# Design review: a minibinder for 7,8-dihydroneopterin aldolase

The target was 7,8-dihydroneopterin aldolase from Actinomycetota.

Target sequence: MAPAAKIIISGLEVFAYHGCTPEEKEQGQEFVIDIELEYDAARAVEADDLAEAVDYDRLALQVHELATRERYDLIETLAARVGEHILRTTPASSLLVRVHKPHAPMRQEVEEVAVEMAFKRDGR

Starting binder sequence: SDEAVALLRRAMSLNIEALRKAIEMAENGDEEALEELRRLMEEAFRVSQRLKRYARRYPSRESQRALAEYKRFSRWYYRRLQEYYRRRRQ

Modelled complex:
């Protein structure tokens, strides 16, 4: 069985204008994105070569740019677009994207709201 | 330590000015106020990022208190903003 690696990017902070409410669309808010991805690291380990690995610094930058540039109503949509980007640009076999909204406008008092989506590279 | 307090005060000041612009926009529908509100919010976020980085690099009771204070301030800020938007929509 080939060695699998899990890359974990936790707490990627983005300021953006996602949300359904006027205050969210007008003033924006902080979002926090967590990413976990698995990929076959055998070649990267054998070669000790970043070119064979997932460049997590470049990935974090790309996700930050995507999340900052786009405006979606739902954080599910943001999570889906991040996941699609990772599947398109990395050899990840599976991944998990979690988007937190620490200051979500809620009628009830909550600490935060978050959405988590899982993705697999099935059918390819 | 002085840096953590300075960053905290700057972030809060930017957010308070943003709140004033949000109220002004809500009362007058001023597009220039909206643009300024966004600039202030984005700058406040960048300053808060600097505070977090500083506190991570130089952990201390003072830097942790500044982070905790900013977290409490942020919850207050967004709740206040939500209240103004709701009232103006009615």
């Amino acid at each position: 069985m080939a060695p699998a690696a899990k890359i974990i990017i936790s707490g990627l902070e983005v300021f953006a204008y996602h949300g359904c409410t006027p205050e969210e669309k007008e003033q924006g808010q902080e979002f926090v994105i967590d990413i976990e991805l698995e990929y076959d690291a055998a070649r990267a380990v054998e070669a000790d070569d970043l070119a064979e690995a997932v460049d997590y610094d470049r990935l974090a930058l790309q996700v930050h740019e995507l999340a900052t540039r786009e405006r979606y109503d739902l954080i599910e949509t943001l999570a889906a677009r991040v996941g699609e980007h990772i599947l398109r640009t990395t050899p990840a076999s599976s991944l998990l994207v979690r988007v937190h909204k620490p200051h979500a406008p809620m009628r009830q008092e909550v600490e935060e709201v978050a959405v988590e989506m899982a993705f697999k590279r099935d059918g390819r | 330590s002085d840096e953590a307090v300075a960053l905290l005060r700057r972030a809060m000041s930017l957010n308070i000015e943003a709140l004033r612009k949000a109220i002004e926009m809500a009362e007058n529908g001023d597009e220039e106020a909206l643009e300024e509100l966004r600039r202030l919010m984005e700058e406040a976020f960048r300053v808060s990022q600097r505070l977090k980085r500083y506190a991570r690099r130089y952990p201390s009771r003072e830097s942790q208190r500044a982070l905790a204070e900013y977290k409490r301030f942020s919850r207050w800020y967004y709740r206040r903003l939500q209240e103004y938007y709701r009232r103006r929509r009615q």

All structures and outcomes here were computed predictions of the interface, not laboratory measurements.

## Helix 3 and the target's loops

Step 1 made A68Q and Q82R in the binder's helix 3. Predicted affinity was higher, and this design became the running best. Position 68 made no lasting contact in either form, while Arg82 lay against the target's Pro105 as glutamine had. On helix 2, the binder gained hydrogen bonds to target Tyr17 and Gln27, although some packing on Glu26 and Gln27 disappeared. Added positive charge may have suited this acidic surface, but neither substitution was tested alone.

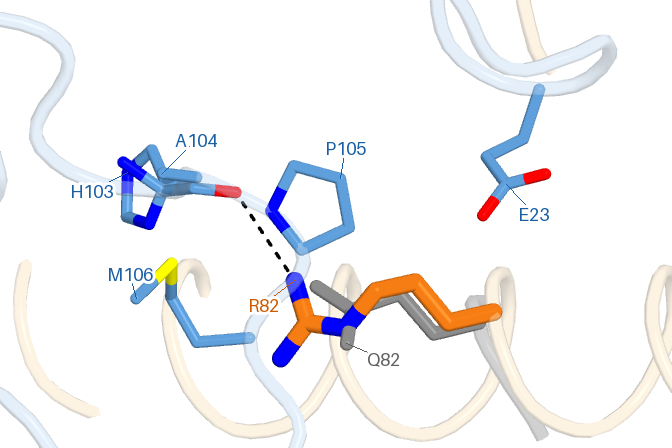
Q82R near target Glu23, His103 and Pro105, with the old side chain gray, the new one orange and target residues blue. Each close-up shows one of several predicted models, with close polar atoms joined by dashes; the text goes by what most predictions agree on, which may be fewer bonds.

Step 2 combined R75K, R79N, R82N and Y85S; the design was predicted to bind far more weakly and was dropped. Binder Tyr85 had covered target Pro22, Glu23, Glu26 and Gln27, hydrogen bonding to the last two, whereas the small serine reached only Glu23. Asn79 gave up a salt bridge to target Glu109. Asn82 stayed against target Pro105, and Lys75 only grazed the surface. Losing both the ring and positive charge plausibly contributed.

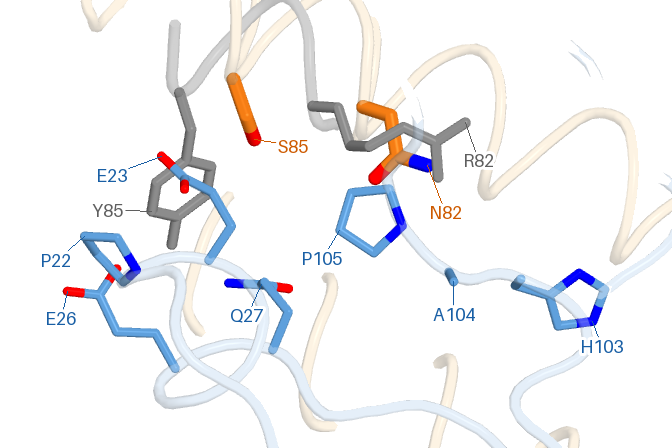
Y85S and R82N with target Pro22, Glu23, Glu26, Gln27 and Pro105.

Step 3 tried L34V, E42M, S74T and Y78R, and predicted affinity was far lower than for the running best. No reliable binding arrangement emerged, so the new contacts could not be read. Among the binder residues replaced, Tyr78 had rested on target Gln29 and His103 and bonded to the Gly28 backbone, while Glu42 had bonded to target Tyr17.

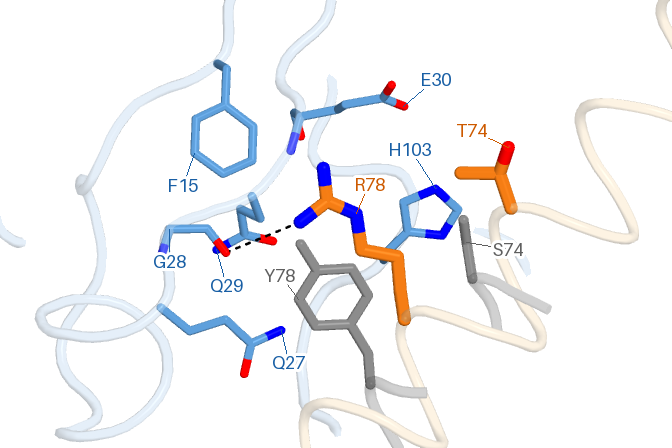
Y78R and S74T beside target Gly28, Gln29 and His103.

## The target's strands and nearby glutamates

Step 4 introduced S48K, Q49V, Y58F and R75K. The design was predicted to bind more tightly, and all four were carried forward in the new running best. Where binder Ser48 had made no steady contact, the longer, positive lysine formed salt bridges with target Glu13 and Glu30. Val49 settled against that same Glu13, and Lys75 paired with target Glu111, where Arg75 had only brushed target His103. Position 58 stayed out of contact. Better charge pairing was a likely explanation, though no substitution was isolated.

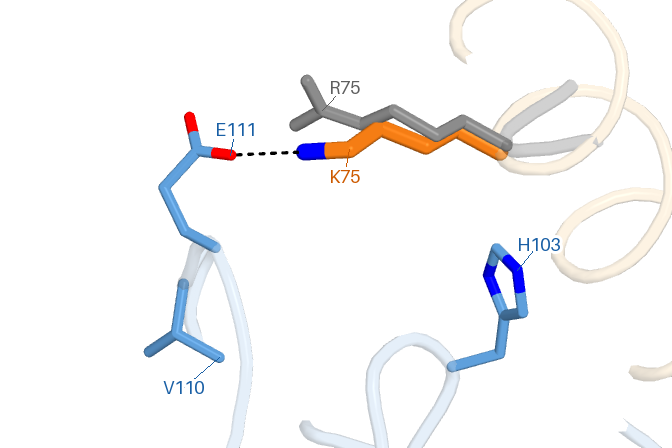
R75K near target His103, Val110 and Glu111.

With F45Y, K71N, K75Y and Y78L in step 5, predicted affinity was much lower, so the step 4 design stayed in place. Binder positions 71 and 75 traded their salt bridges to target Glu111 for contacts with target His103. Leu78, having no hydroxyl, lost the bond to the target's Gly28 backbone. Tyr45 still met target Phe15 and Glu30 but no longer Glu13 or Val14.

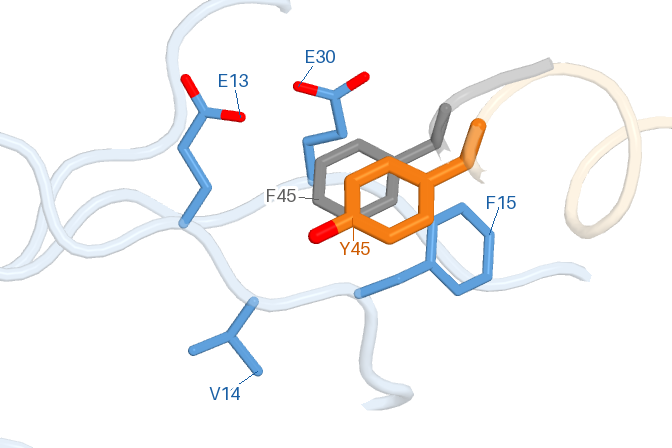
F45Y against target Glu13, Val14, Phe15 and Glu30.

Step 6, comprising E42D, F45M, K75R and Y85L, was predicted to bind much more weakly than the running best. Binder Met45 touched the same residues as phenylalanine, and Arg75 kept the bridge to target Glu111. The visible losses lay elsewhere: the shorter Asp42 scarcely reached target Phe15, and Leu85 retained only packing on target Gln27, without tyrosine's hydrogen bonds. A cost from the flexible methionine could not be excluded.

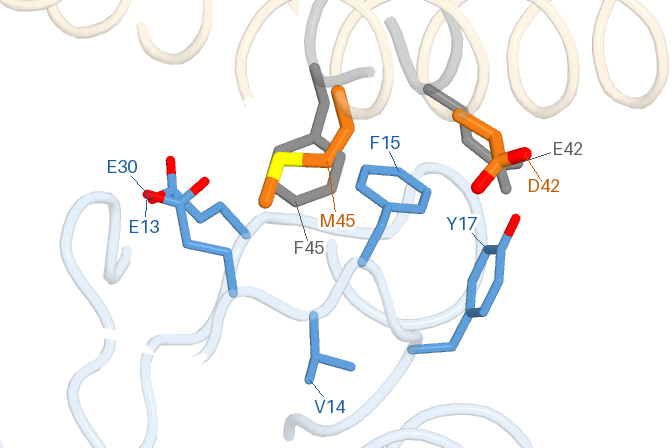
F45M and E42D with target Glu13, Phe15, Tyr17 and Glu30.

Step 7 made F45Y, K71T, K75F and L81I, which left predicted affinity far lower. Neither binder Thr71 nor Phe75 could pair with the charge of target Glu111, and Ile81 drew back from target Glu23 and Gln27. Tyr45 gained a hydrogen bond to the target's Glu13 backbone, while Lys48 lost its bridge to that residue. Together with step 5, this suggested that positive charge facing target Glu111 mattered, although both designs also carried F45Y.

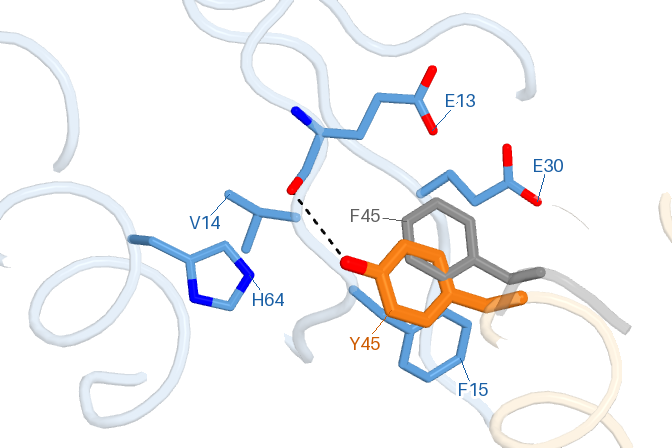
F45Y among target Glu13, Val14, Phe15, Glu30 and His64.

The substitutions in step 8 were L34T, F45Q, Y70K and S74L, and the result was predicted to bind far more weakly. Binder Gln45 touched only target Phe15, a polar side chain apparently standing in poorly for a broad ring. Lys70 lost tyrosine's hydrogen bond to target Glu30 and formed no salt bridge despite its charge. Thr34 preserved its backbone bond to target Gln27, and Leu74 added packing against target His103.

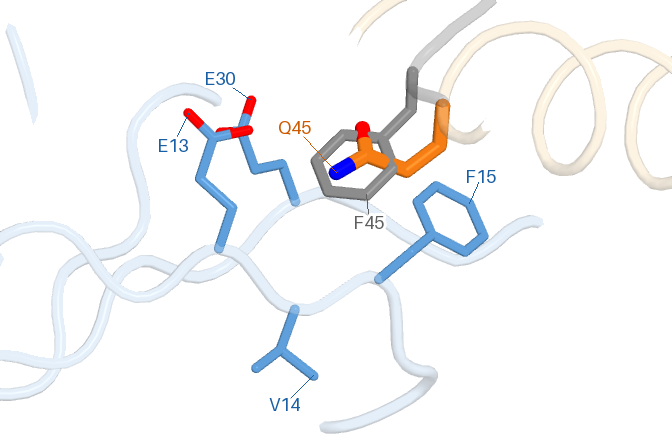
F45Q facing target Glu13, Val14, Phe15 and Glu30.

## The target's short helix and its flanks

Step 9 brought together F45V, Y77I, Y78W and Y85H. Predicted affinity was much lower, and the running best stood. The smaller binder Val45 no longer reached target Glu13 or Val14. Trp78 kept the packing on target Gln29 and His103 but lacked the bond to Gly28, and His85 met only target Glu23. Ile77 lost what had been a marginal contact. With several aromatic sites disturbed together, the cost could not be divided among them.

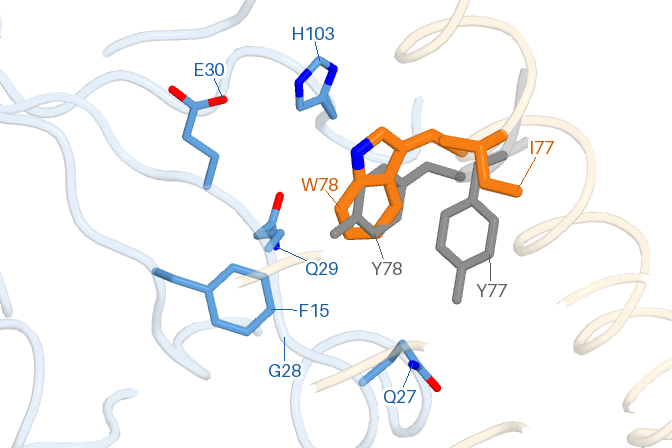
Y78W and Y77I near target Gln27, Gly28, Gln29 and His103.

After L37F and Y85I in step 10, the binder was predicted to bind more weakly. Its Phe37 made fuller contact with target Gln27 than leucine had. Ile85 still lay against target Glu23 and Gln27, but lost Pro22, Glu26 and the hydrogen bonds. Extra nonpolar contact apparently did not replace what tyrosine offered this polar helix.

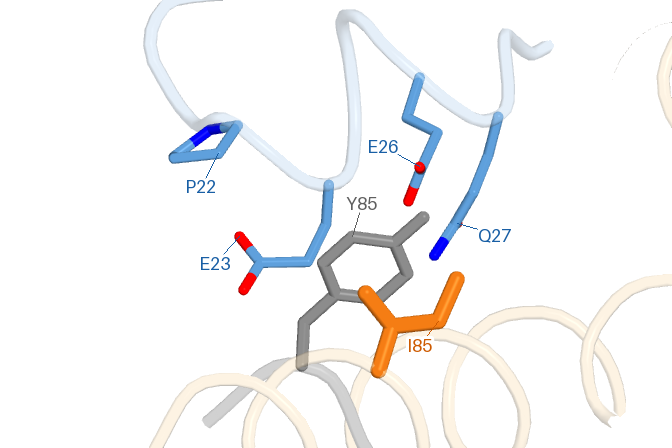
Y85I beside target Pro22, Glu23, Glu26 and Gln27.

Step 11 tested E42P, K48R, S74L and R79S, giving lower predicted affinity. Binder Arg48 preserved the bridges to target Glu13 and Glu30, and Leu74 leaned on target His103, but Ser79 lost the bridge to target Glu109. Pro42 still touched target Phe15, although proline tends to strain a helix. Hydrogen bonds from binder Arg38 to target Tyr17 and from binder Tyr70 to target Glu30 also disappeared.

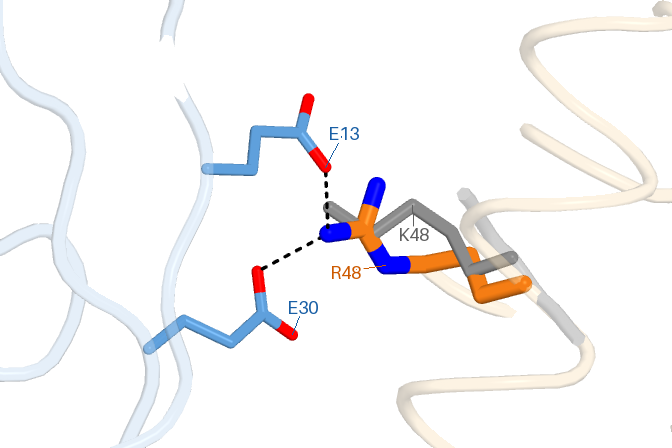
K48R with target Glu13 and Glu30.

L34E, L37Y, Y78W and L81A made up step 12, whose predicted affinity was far lower. Contacts around target Gln27 were rearranged: binder Tyr37 and the Ala81 backbone gained hydrogen bonds to it, while positions 34 and 38 lost theirs. Alanine gave up leucine's packing on target Glu23 and Gln27, and Trp78 again missed the target's Gly28 backbone. The new bonds evidently did not compensate.

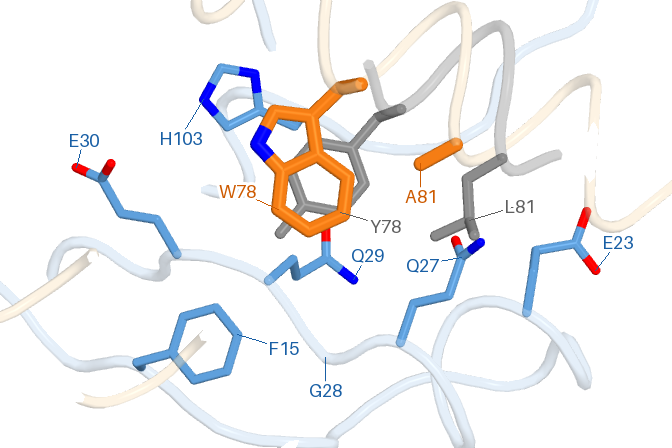
Y78W and L81A near target Glu23, Gln27, Gly28, Gln29 and His103.

## Around target Phe15, His103 and Glu109

Step 13 paired R38N with F45Y and was predicted to bind more weakly than the running best. The contacts did little to explain this. Binder Asn38 kept arginine's interactions with target Tyr17 and Gln27, and Tyr45 kept its packing while adding a bond to the target's Val14 backbone. Only binder Val49's contact with target Glu13 vanished. Losing a positive charge or burying a hydroxyl may have carried a cost.

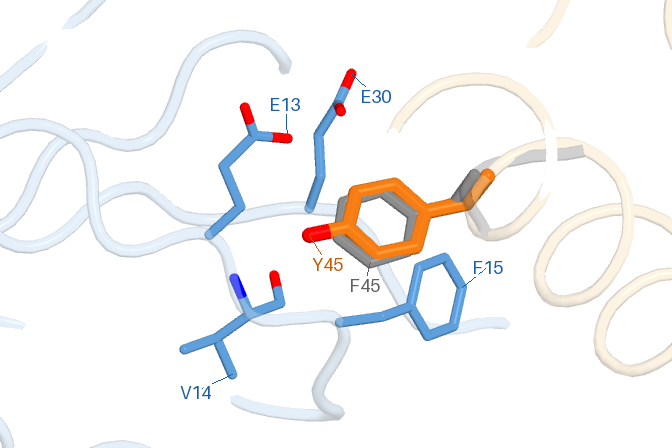
F45Y alongside target Glu13, Val14, Phe15 and Glu30.

Step 14 made R65E and R79K, leaving predicted affinity essentially unchanged, and neither was adopted. Binder position 65 had no steady target contact with either charge, and Lys79 maintained the salt bridge to target Glu109. Either positive side chain seemed adequate at position 79.

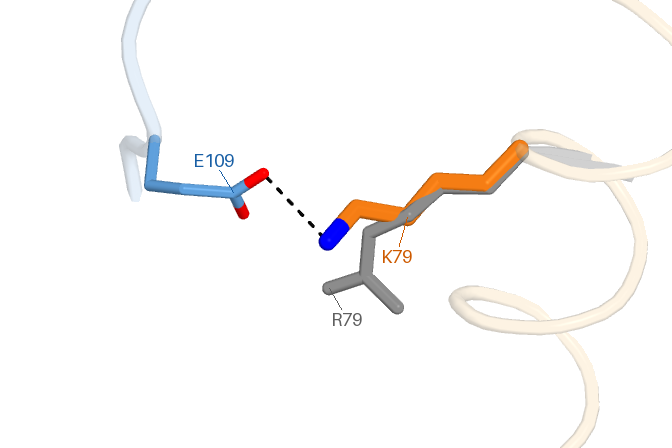
R79K opposite target Glu109.

For step 15, with F45I, V49T, K71R and Y85R, predicted affinity was far lower. The binder could not be placed on the target with confidence. Removing its Phe45 and Tyr85 together may have weakened both the strand and helix contacts, but there was no dependable structure to confirm this.

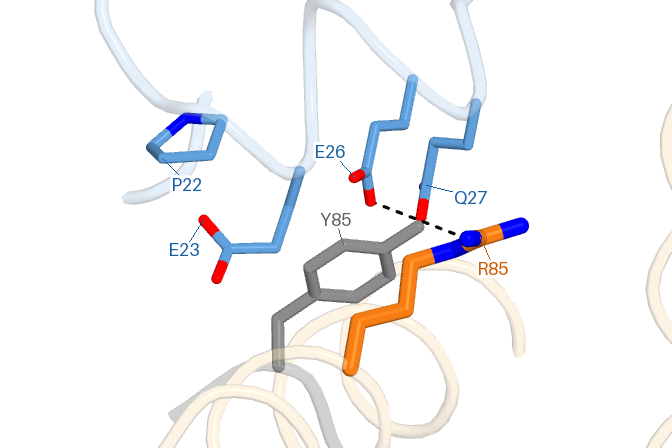
Y85R with target Pro22, Glu23, Glu26 and Gln27.

Step 16 introduced E42F and S74N, and the design was predicted to bind more weakly. Binder Phe42 lay on target Phe15 as glutamate had. Asn74 gained packing and a hydrogen bond with target His103, but binder Arg82 lost its bond to that residue's backbone, and Arg38 lost its bond to target Tyr17. The exchange appeared unfavorable overall.

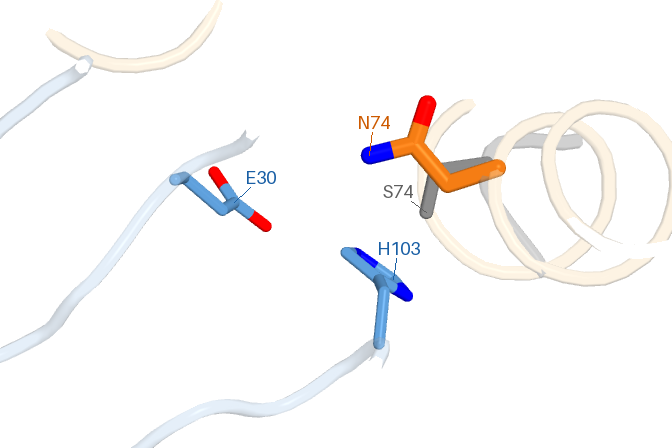
S74N near target Glu30 and His103.

## The whole interface

The best design overall came from step 4 and carried S48K, Q49V, Y58F, A68Q, R75K and Q82R. It was predicted to bind far more tightly than the starting binder, with a confidently modelled interface.

Final binder sequence: SDEAVALLRRAMSLNIEALRKAIEMAENGDEEALEELRRLMEEAFRVKVRLKRYARRFPSRESQRALQEYKRFSKWYYRRLREYYRRRRQ

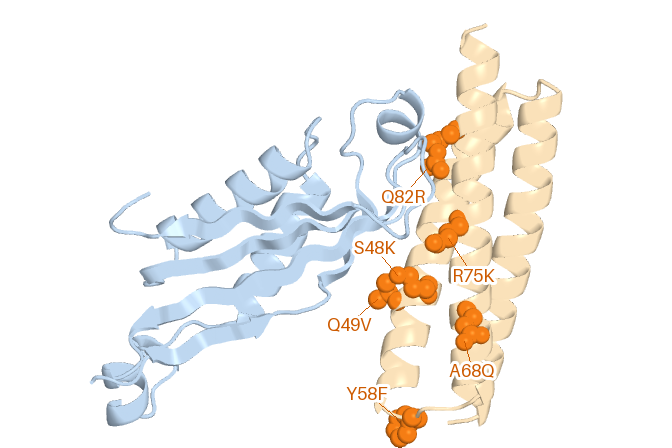
The final complex, with the target pale blue, the binder pale orange and side chains that differ from the start as orange spheres.

The predictions favored a binder built around aromatic side chains: Phe45 across target Glu13, Val14, Phe15 and Glu30; Tyr78 on target Gln29 and His103, bonded to the Gly28 backbone; and Tyr85 along the target's short helix, bonded to Glu26 and Gln27. Binder Leu81 and Val49 added nonpolar packing, while Arg38 and Tyr70 supplied hydrogen bonds to target Tyr17 and Glu30, respectively.

Around these, the predictions favored long, positive side chains: binder positions 48 and 52 toward the target's Glu13 and Glu30 patch, 71 and 75 toward Glu111, 79 toward Glu109, and 82 beside Glu23, His103 and Pro105. They disfavored designs that neutralized these charges, shrank Leu81 or traded established hydrogen bonds for extra packing. Every design that replaced Phe45, Tyr78 or Tyr85, even with another aromatic residue, had lower predicted affinity. Those substitutions always came with others, but the pattern made these the residues to preserve first.